The target is a Macro domain-containing protein from Herelleviridae.

Target sequence: MNYKEYNGDLFDAPKEYVLAHCISVDAEMGAGIAKEVSKRMGGRDYINSHIRPYTSNSTCVKSNLKDGRIVYNLVTKNRYYQKPSYDSLERSLYELKNQLLNTELKDDEQIKLAMPRIGSGLDRLTWRKVRKMIKRVFEDTDVDILVYYLN

Starting binder sequence: NESERKEEIKEKIKILKELRKILKKFIRKLKKSKDPKKRRQIIEDIIEVIALMTETIEEIIELL

Folding the sequences together gives this model.
């Protein structure tokens, strides 16, 4: 597993990087980075047809931005204003890992994953603990992880 | 150190402002809602957001 943090805009990640970010079962996506993800997917209509039907039964819902970029939506809480548990975040990260490793791969292709500092901000989890969790979940893989943050 | 503490306070104030926006949304939804079940759920959402704001305020006070 390769891991780097980068001071920059998540959406400037190289095109070969798939994205991950956190959402809630209610799929509001109305605050923080999720609001930008929503716009780039197609807004409320897209969410209601491609994301919301699956958030009650899955902790990781795959979708696409308008430009075709793959996005993994980690479902960590019921309502968008709530605080997720570390346990719920860890479960969603393991499901993300499972979906990534079961993706169609050539032997020489490395999975490239970009995400914001998930669990921080409105989610109010401690980034140091979440960073350690991400590294633990992916340590037995060759996944290339970029974490983007803005000052 | 003092610099890290000040930055933590600034971040919690940002979270508090975001929670305030969410509270205002639920209050508007309550004013428009007529279904008793929906109104009860919105009131529960309001109570939970207020509890989160209170917790955030207490955390700020502890950092002062």
């Amino acid at each position: 597993m390769n891991y780097k943090e980068y001071n920059g805009d998540l959406f400037d990640a190289p095109k070969e990087y798939v994205l991950a970010h956190c959402i809630s079962v209610d799929a509001e996506m109305g605050a923080g980075i999720a609001k930008e993800v929503s716009k780039r997917m197609g807004g409320r209509d897209y969410i209601n047809s491609h994301i919301r039907p699956y958030t009650s039964n899955s902790t990781c819902v795959k979708s696409n931005l308008k430009d075709g970029r793959i996005v993994y939506n980690l479902v960590t809480k019921n309502r968008y204003y709530q605080k997720p548990s570390y346990d719920s975040l860890e479960r969603s990260l393991y499901e993300l890992k499972n979906q990534l490793l079961n993706t169609e791969l050539k032997d020489d292709e490395q999975i490239k994953l970009a995400m914001p500092r998930i669990g921080s901000g409105l989610d109010r989890l401690t980034w140091r603990k979440v960073r350690k969790m991400i590294k633990r979940v992916f340590e037995d893989t060759d996944v290339d992880i970029l974490v983007y943050y803005l000052n | 150190n003092e610099s890290e503490r000040k930055e933590e306070i600034k971040e919690k104030i940002k979270i508090l402002k975001e929670l305030r926006k969410i509270l205002k949304k639920f209050i508007r939804k309550l004013k428009k809602s007529k279904d008793p079940k929906k109104r009860r759920q919105i009131i529960e959402d309001i109570i939970e957001v207020i509890a989160l704001m209170t917790e955030t305020i207490e955390e700020i006070i502890e950092l002062l």

Every structure and binding outcome described here is a computational prediction, not a measurement.

Round 1 makes the binder substitutions Lys29Gln + Leu52Gly. Lys29, in the first helix, has no stable contact with the target, while Leu52, in the second, rests against target Tyr81. In a word, the predicted result is better, and this design becomes the incumbent, the one to beat. Neither new residue holds a contact, but binder Leu19 now reaches target Arg124, and binder Glu55 forms a salt bridge with target Lys83. Removing a bulky side chain may let the helices settle closer, though the two substitutions are not tested separately.

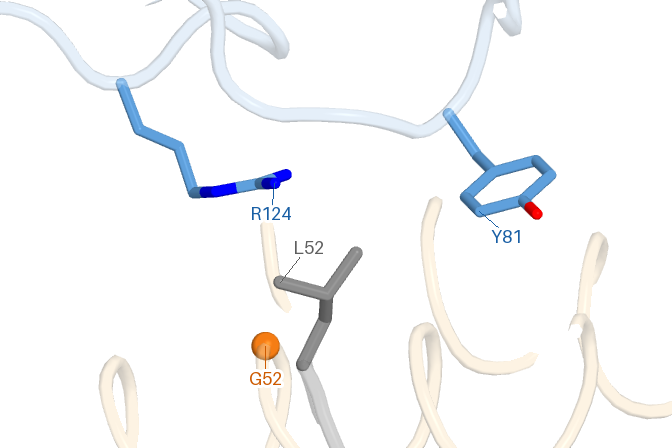
Leu52Gly near target Tyr81 and Arg124, with the old side chain in gray, the new one in orange and target residues in blue. Here and below, any dashes link polar atoms that lie close in one sampled model; the discussion ignores those that don't recur across predictions.

Round 2 tries Ile15Thr + Phe26Arg + Val49Leu + Glu55Lys. On the target, Ile15 contacts Gly121 and Arg124, Phe26 lies against Tyr80 and Tyr81, Val49 meets Tyr81, and Glu55 pairs with Lys83. The set likely makes the binder far looser than the incumbent. No reliable bound arrangement emerges, so there are no new contacts to read. Plausible causes include losing an aromatic ring beside the tyrosines and placing a positive charge opposite Lys83.

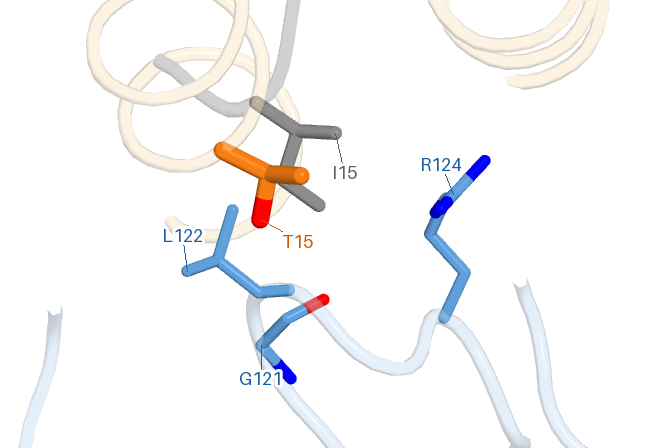
Ile15Thr beside target Gly121, Leu122 and Arg124.

Round 3 is Ile15Leu + Phe26Tyr + Asp45Thr. The first two positions have the contacts just described. Asp45 forms a salt bridge with target Arg79, and both touches and hydrogen-bonds to target Tyr81. In this variant, the predicted association is far weaker than in the incumbent. The model cannot place the binder with confidence. Threonine cannot supply the charge for Arg79, and even the conservative changes at 15 and 26 may spoil a close fit.

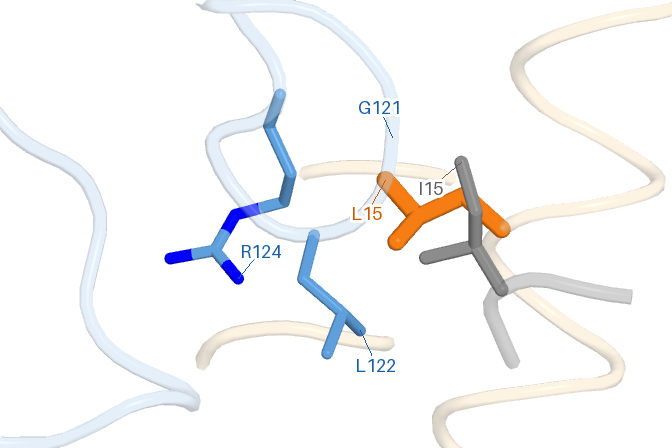
Ile15Leu shown with target Gly121, Leu122 and Arg124.

Round 4 replaces two first-helix lysines that make no lasting target contact, through Lys6Gln + Lys21Ala. The pair seems not to matter for predicted binding, and the incumbent stays. The new residues also sit clear of the target, which probably explains the indifference.

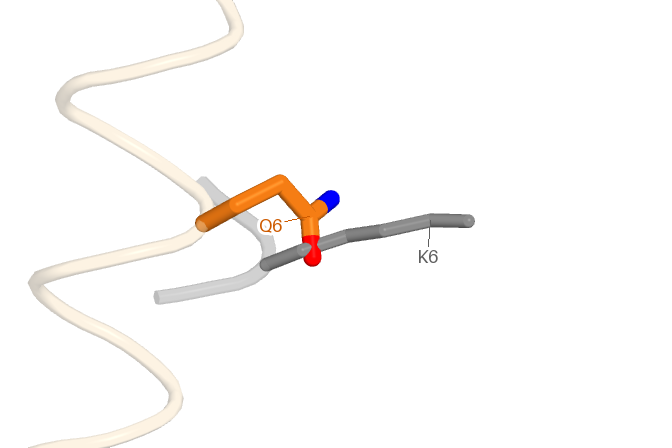
Lys6Gln, with no target residue near enough to draw.

Round 5 brings Glu18Gln + Pro36Gly + Thr56Leu. Glu18 grazes target Leu122, Thr56 grazes target Arg124, and Pro36, at the start of the second helix, has no regular partner. The one-word prediction is better, and this becomes the incumbent. Gln18 still only brushes Leu122, and Gly36 and Leu56 hold no contact, but binder Ile15 now packs against Leu122 as well. A small shift that improves hydrophobic packing could account for the gain, though which substitution drives it is unknown.

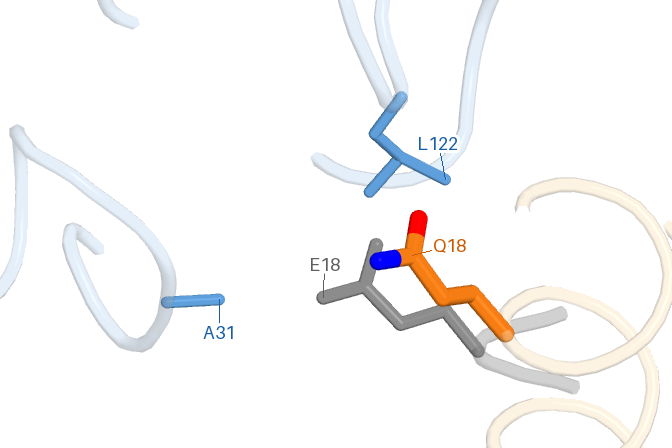
Glu18Gln near target Ala31 and Leu122.

Round 6 tests Ile15Val + Gly36Pro + Gln41Glu + Gly52Ala. Ile15 sits against target Gly121, Leu122 and Arg124, Gln41 skims target Arg79, and neither glycine has a steady partner. The binder is expected to be neither tighter nor looser, so the incumbent remains. Val15 keeps all three contacts, Ala52 brushes Arg124, and Pro36 and Glu41 make none that last. Binder Glu48 gains a hydrogen bond to target Tyr81, while binder Glu55 loses its bridge to target Lys83. These changes may offset each other.

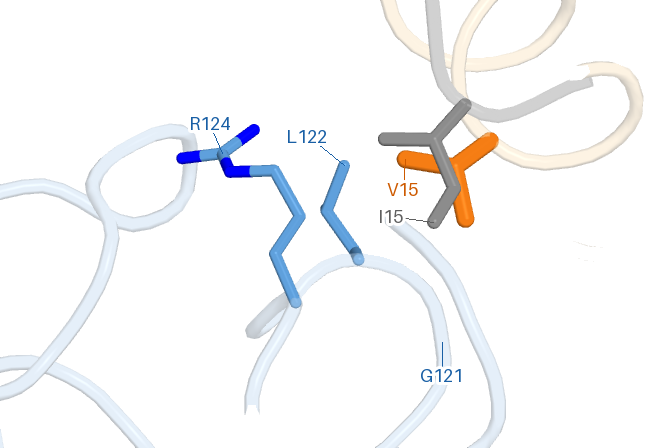
Ile15Val against target Gly121, Leu122 and Arg124.

Round 7 combines Lys6Gln + Lys10Arg + Ile15Thr + Ile47Thr. Only Ile15 engages the target, through Gly121, Leu122 and Arg124. The modelled interaction is about as strong as in the incumbent, which is retained. Thr15 preserves those contacts and adds a hydrogen bond to the Gly121 backbone, while the other three remain uninvolved. Threonine branches at its beta carbon, like isoleucine and valine, so shape may be what this site selects. The collapse in round 2 therefore probably comes from the other substitutions there.

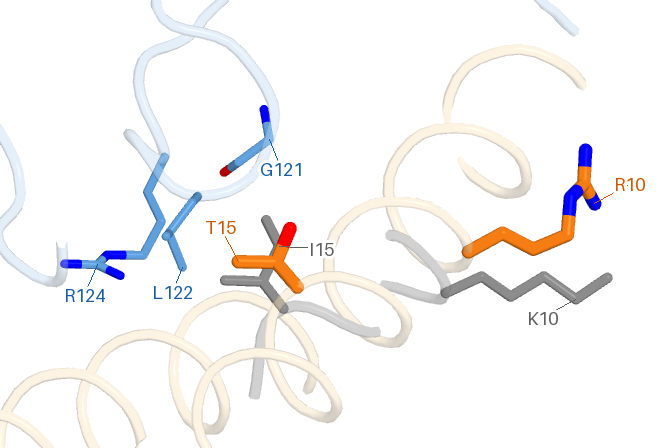
Ile15Thr and Lys10Arg, with target Gly121, Leu122 and Arg124.

Round 8 introduces Ile15His + Glu59Gly. Ile15 lies on the same three target residues, and Glu59 lightly touches target Lys83. The pair appears to hurt predicted binding severely. No dependable docking is found. A histidine ring may fit poorly where compact branched side chains do well, and glycine both removes a charge near Lys83 and tends to destabilize a helix.

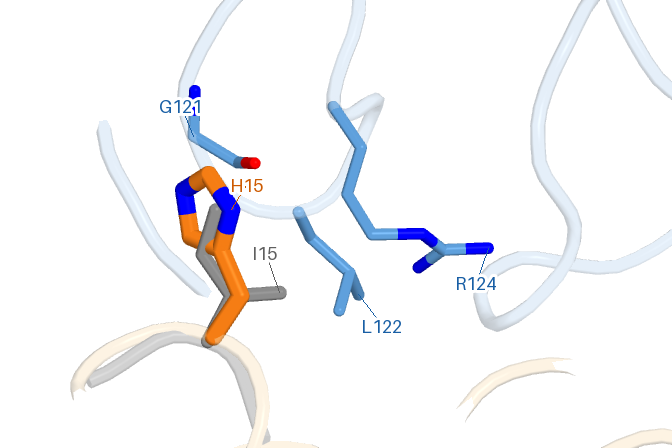
Ile15His next to target Gly121, Leu122 and Arg124.

Round 9 makes Phe26Ile + Val49Tyr. Phe26 contacts target Tyr80 and Tyr81, and Val49 meets Tyr81 from the other helix. Summed up briefly, the prediction is far worse. The binder's position on the target becomes uncertain. Both positions border the same tyrosine, and moving the aromatic bulk from one to the other likely distorts the surface that receives it.

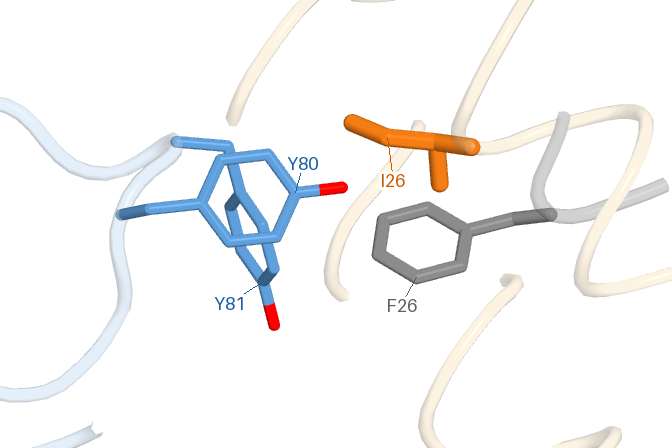
Phe26Ile beside target Tyr80 and Tyr81.

Round 10 is Glu11Leu + Ile15Tyr. Glu11 just reaches target Gly121, and Ile15 covers target Gly121, Leu122 and Arg124. Together they likely loosen binding greatly relative to the incumbent. Leu11 holds no contact. Tyr15 hydrogen-bonds to the Gly121 backbone and still meets Gly121 and Arg124, but loses Leu122. Binder Glu48 gains a hydrogen bond to target Tyr81, and binder Leu56 reaches Arg124. Added contacts need not mean a better complex: the large ring may prevent close seating against Leu122.

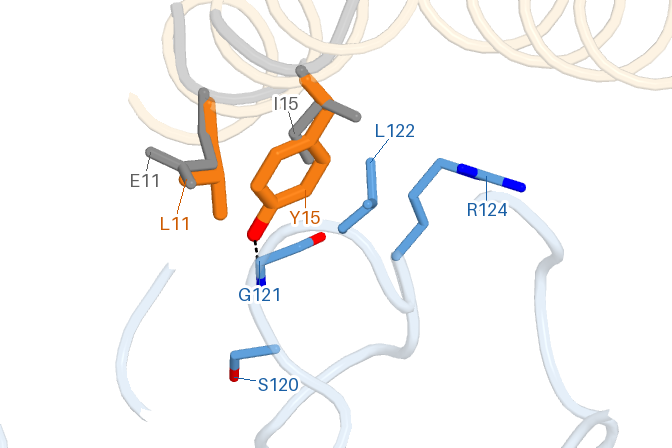
Ile15Tyr and Glu11Leu, with target Ser120, Gly121, Leu122 and Arg124.

Round 11 tries Lys25Pro + Leu56Ser. Lys25 brushes target Tyr80, and Leu56 has no persistent contact. This variant's computed hold on the target is far weaker than the incumbent's. Pro25 loses touch with Tyr80, Ser56 grazes target Arg124, and binder Ile15 comes away from target Leu122. Proline lacks the backbone NH that a helix needs, so it probably disturbs the segment carrying binder Ile22 and Phe26.

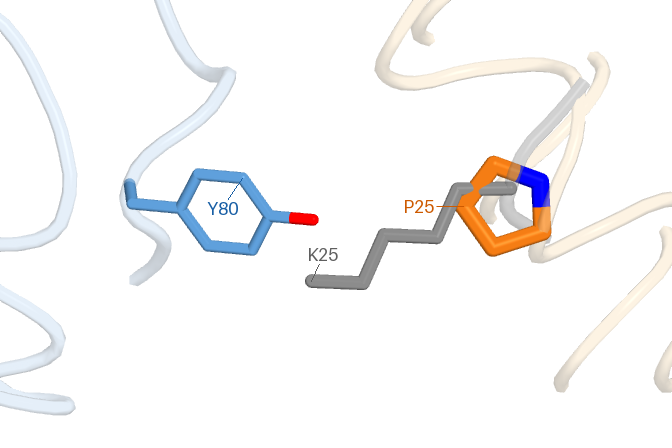
Lys25Pro near target Tyr80.

Round 12 tests Leu19Met + Ile22Val + Lys25Arg + Glu55Gln. On the target, Leu19 contacts Leu122 and Arg124, Ile22 spans Tyr80, Tyr81 and Leu122, Lys25 skims Tyr80, and Glu55 bridges to Lys83. The set seems to hurt predicted binding. Met19 keeps only Arg124 and Val22 only Tyr80, while Arg25 and Gln55 merely brush Tyr80 and Lys83 respectively. Binder Ile15 also loses Leu122. Uncovering that hydrophobic side chain from three positions, along with losing a salt bridge, is the likely cost.

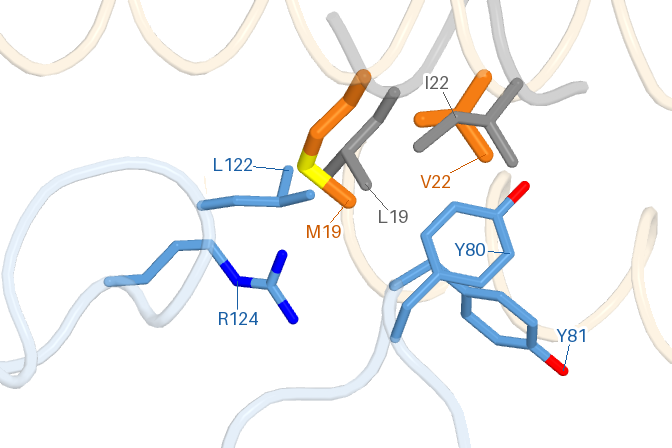
Ile22Val and Leu19Met, with target Tyr80, Tyr81, Leu122 and Arg124.

Round 13 applies Glu11Asp + Asp45Ile + Glu55Lys + Glu59Met. Glu11 grazes target Gly121, Asp45 engages target Arg79 and Tyr81, and Glu55 pairs with target Lys83, which Glu59 touches lightly. The short verdict from the prediction is much worse. No trustworthy complex results. Three acids facing basic target residues are gone, one replaced by a positive charge, so lost charge complementarity is a reasonable explanation.

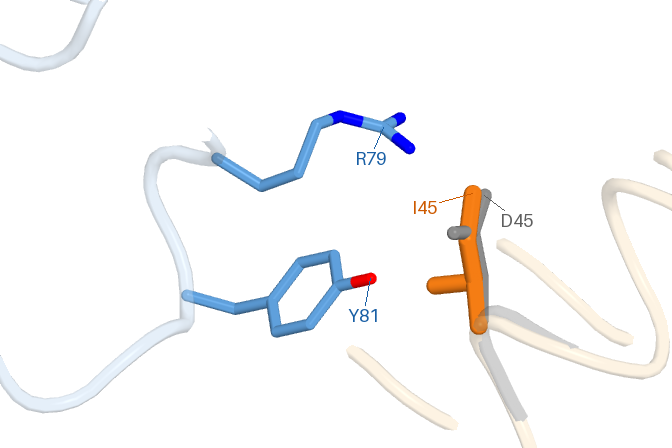
Asp45Ile, laid onto the earlier design's pose, with target Arg79 and Tyr81.

Round 14 makes Ile15Val + Lys17Met + Lys21Ala + Glu48Gln. Ile15 contacts target Gly121, Leu122 and Arg124, and neither lysine has a steady partner. Glu48 lies against target Tyr81 and Gln82 and hydrogen-bonds to the latter. The result is likely a tighter binder, and it becomes the incumbent. Val15 keeps its three partners, Gln48 keeps the Tyr81 packing and the Gln82 hydrogen bond, and Met17 and Ala21 stay off the interface. These contacts do not explain the gain. Val15 and Ala21 have each appeared in neutral rounds, which hints at Met17 or Gln48 without isolating either.

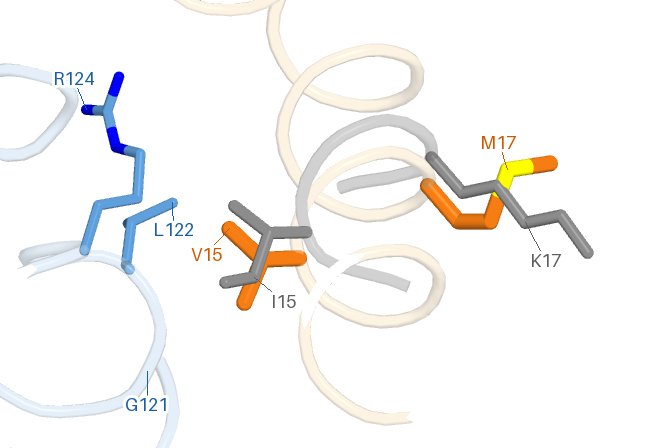
Ile15Val and Lys17Met, with target Gly121, Leu122 and Arg124.

Round 15 is Lys25Ala + Gln41Met + Asp45Ala + Glu59Pro. Lys25 and Gln41 brush target Tyr80 and Arg79 respectively, and Asp45 engages Arg79 and target Tyr81. In this incumbent, Glu59 forms a salt bridge with target Lys83. The variant's predicted binding is weaker than the incumbent's. Ala45 still touches Tyr81 but loses its hydrogen bond and salt bridge, Ala25 and Pro59 hold no contact, and Met41 only skims Arg79. Two lost ion pairs and a proline within the helix could each contribute.

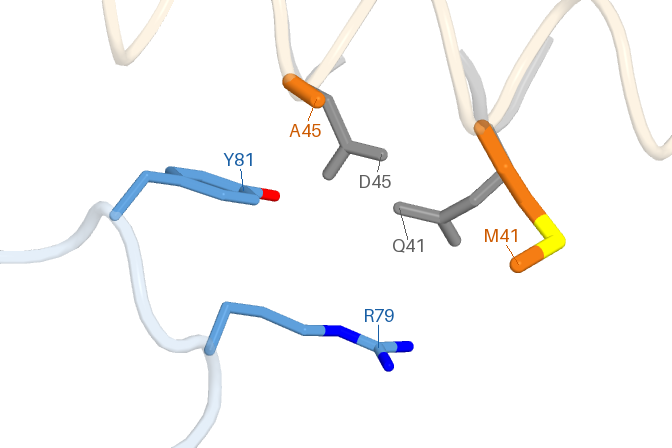
Asp45Ala and Gln41Met, with target Arg79 and Tyr81.

Round 16 combines Ile22Leu + Phe26Ser + Asp45Asn + Val49Ile. All four original residues contact target Tyr81. Ile22 and Phe26 also meet target Tyr80, Ile22 reaches target Leu122, and Asp45 pairs with target Arg79. The combination appears to damage predicted binding badly. The model finds no convincing way to seat the binder. Serine leaves a gap where a ring was, asparagine removes the charge, and the other two reshape the packing, so the site for Tyr81 is probably dismantled.

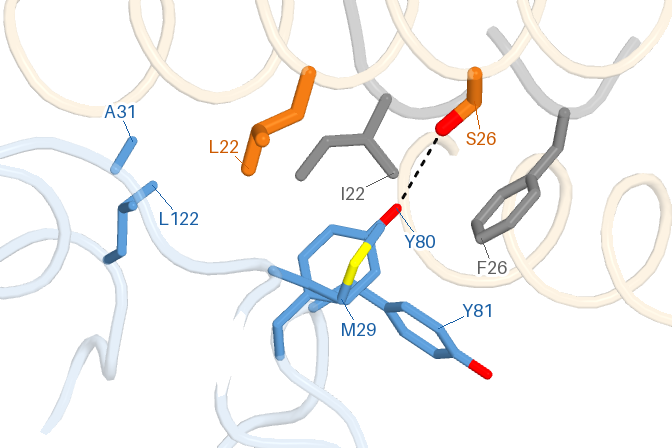
Ile22Leu and Phe26Ser, with target Met29, Ala31, Tyr80, Tyr81 and Leu122.

Round 17 tries Asn1Ser + Leu30His + Lys34Thr. Asn1 and Lys34 are in loops and Leu30 is in the first helix, all without sustained target contact. In a word, the prediction is neutral, and the incumbent stands. The replacements make no steady contacts either, consistent with positions that contribute little to the interface.

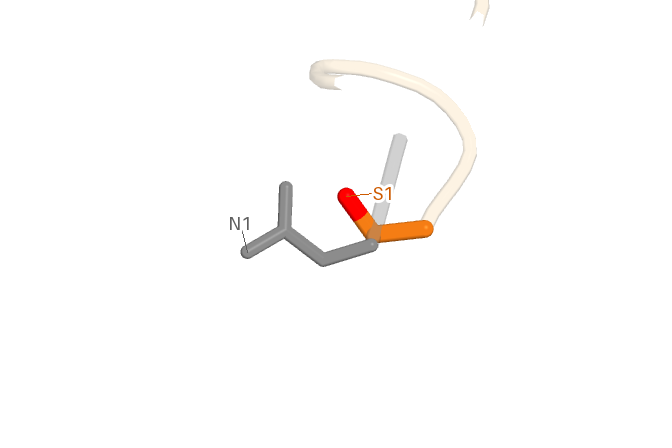
Asn1Ser, with no target residue close enough to appear.

The best design is thus the one from round 14, carrying Ile15Val + Lys17Met + Glu18Gln + Lys21Ala + Lys29Gln + Pro36Gly + Glu48Gln + Leu52Gly + Thr56Leu. It is predicted to bind far better than the starting design, and its interface is modelled with confidence.

Final binder sequence: NESERKEEIKEKIKVLMQLRAILKKFIRQLKKSKDGKKRRQIIEDIIQVIAGMTELIEEIIELL

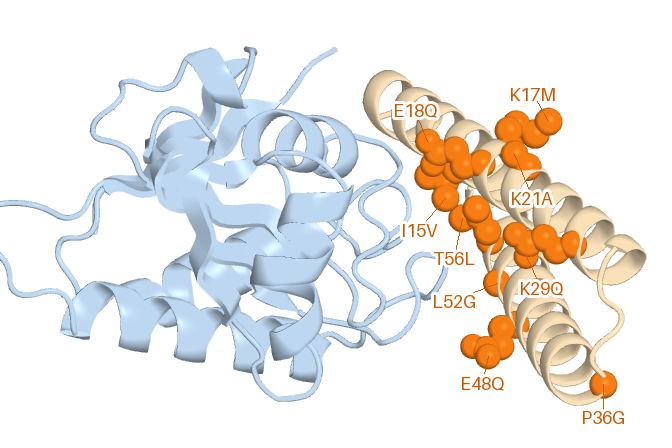
The whole final complex, with the target in pale blue, the binder in pale orange and side chains that differ from the start as orange spheres.

The predictions favor a binder that grips two loop segments of the target, Arg79 to Lys83 and Gly121 to Arg124. Binder Ile22, Phe26 and Val49 give target Tyr81 a hydrophobic seat, with the first two also covering Tyr80. Every variant altering one of them fares worse, though always alongside other substitutions. Target Leu122 is best covered by binder Leu19, Ile22 and a compact beta-branched residue at 15, where valine, isoleucine and threonine all serve.

Around this core, the predictions favor acids at binder position 45, facing target Arg79 and Tyr81, and at 55 and 59, facing target Lys83. Position 48 suits a polar side chain that can hydrogen-bond to target Gln82, and position 52 does well with glycine or alanine. They disfavor rings at 15, reshaping the seat for Tyr81, neutralizing or reversing those three acids, and placing proline in the body of either helix.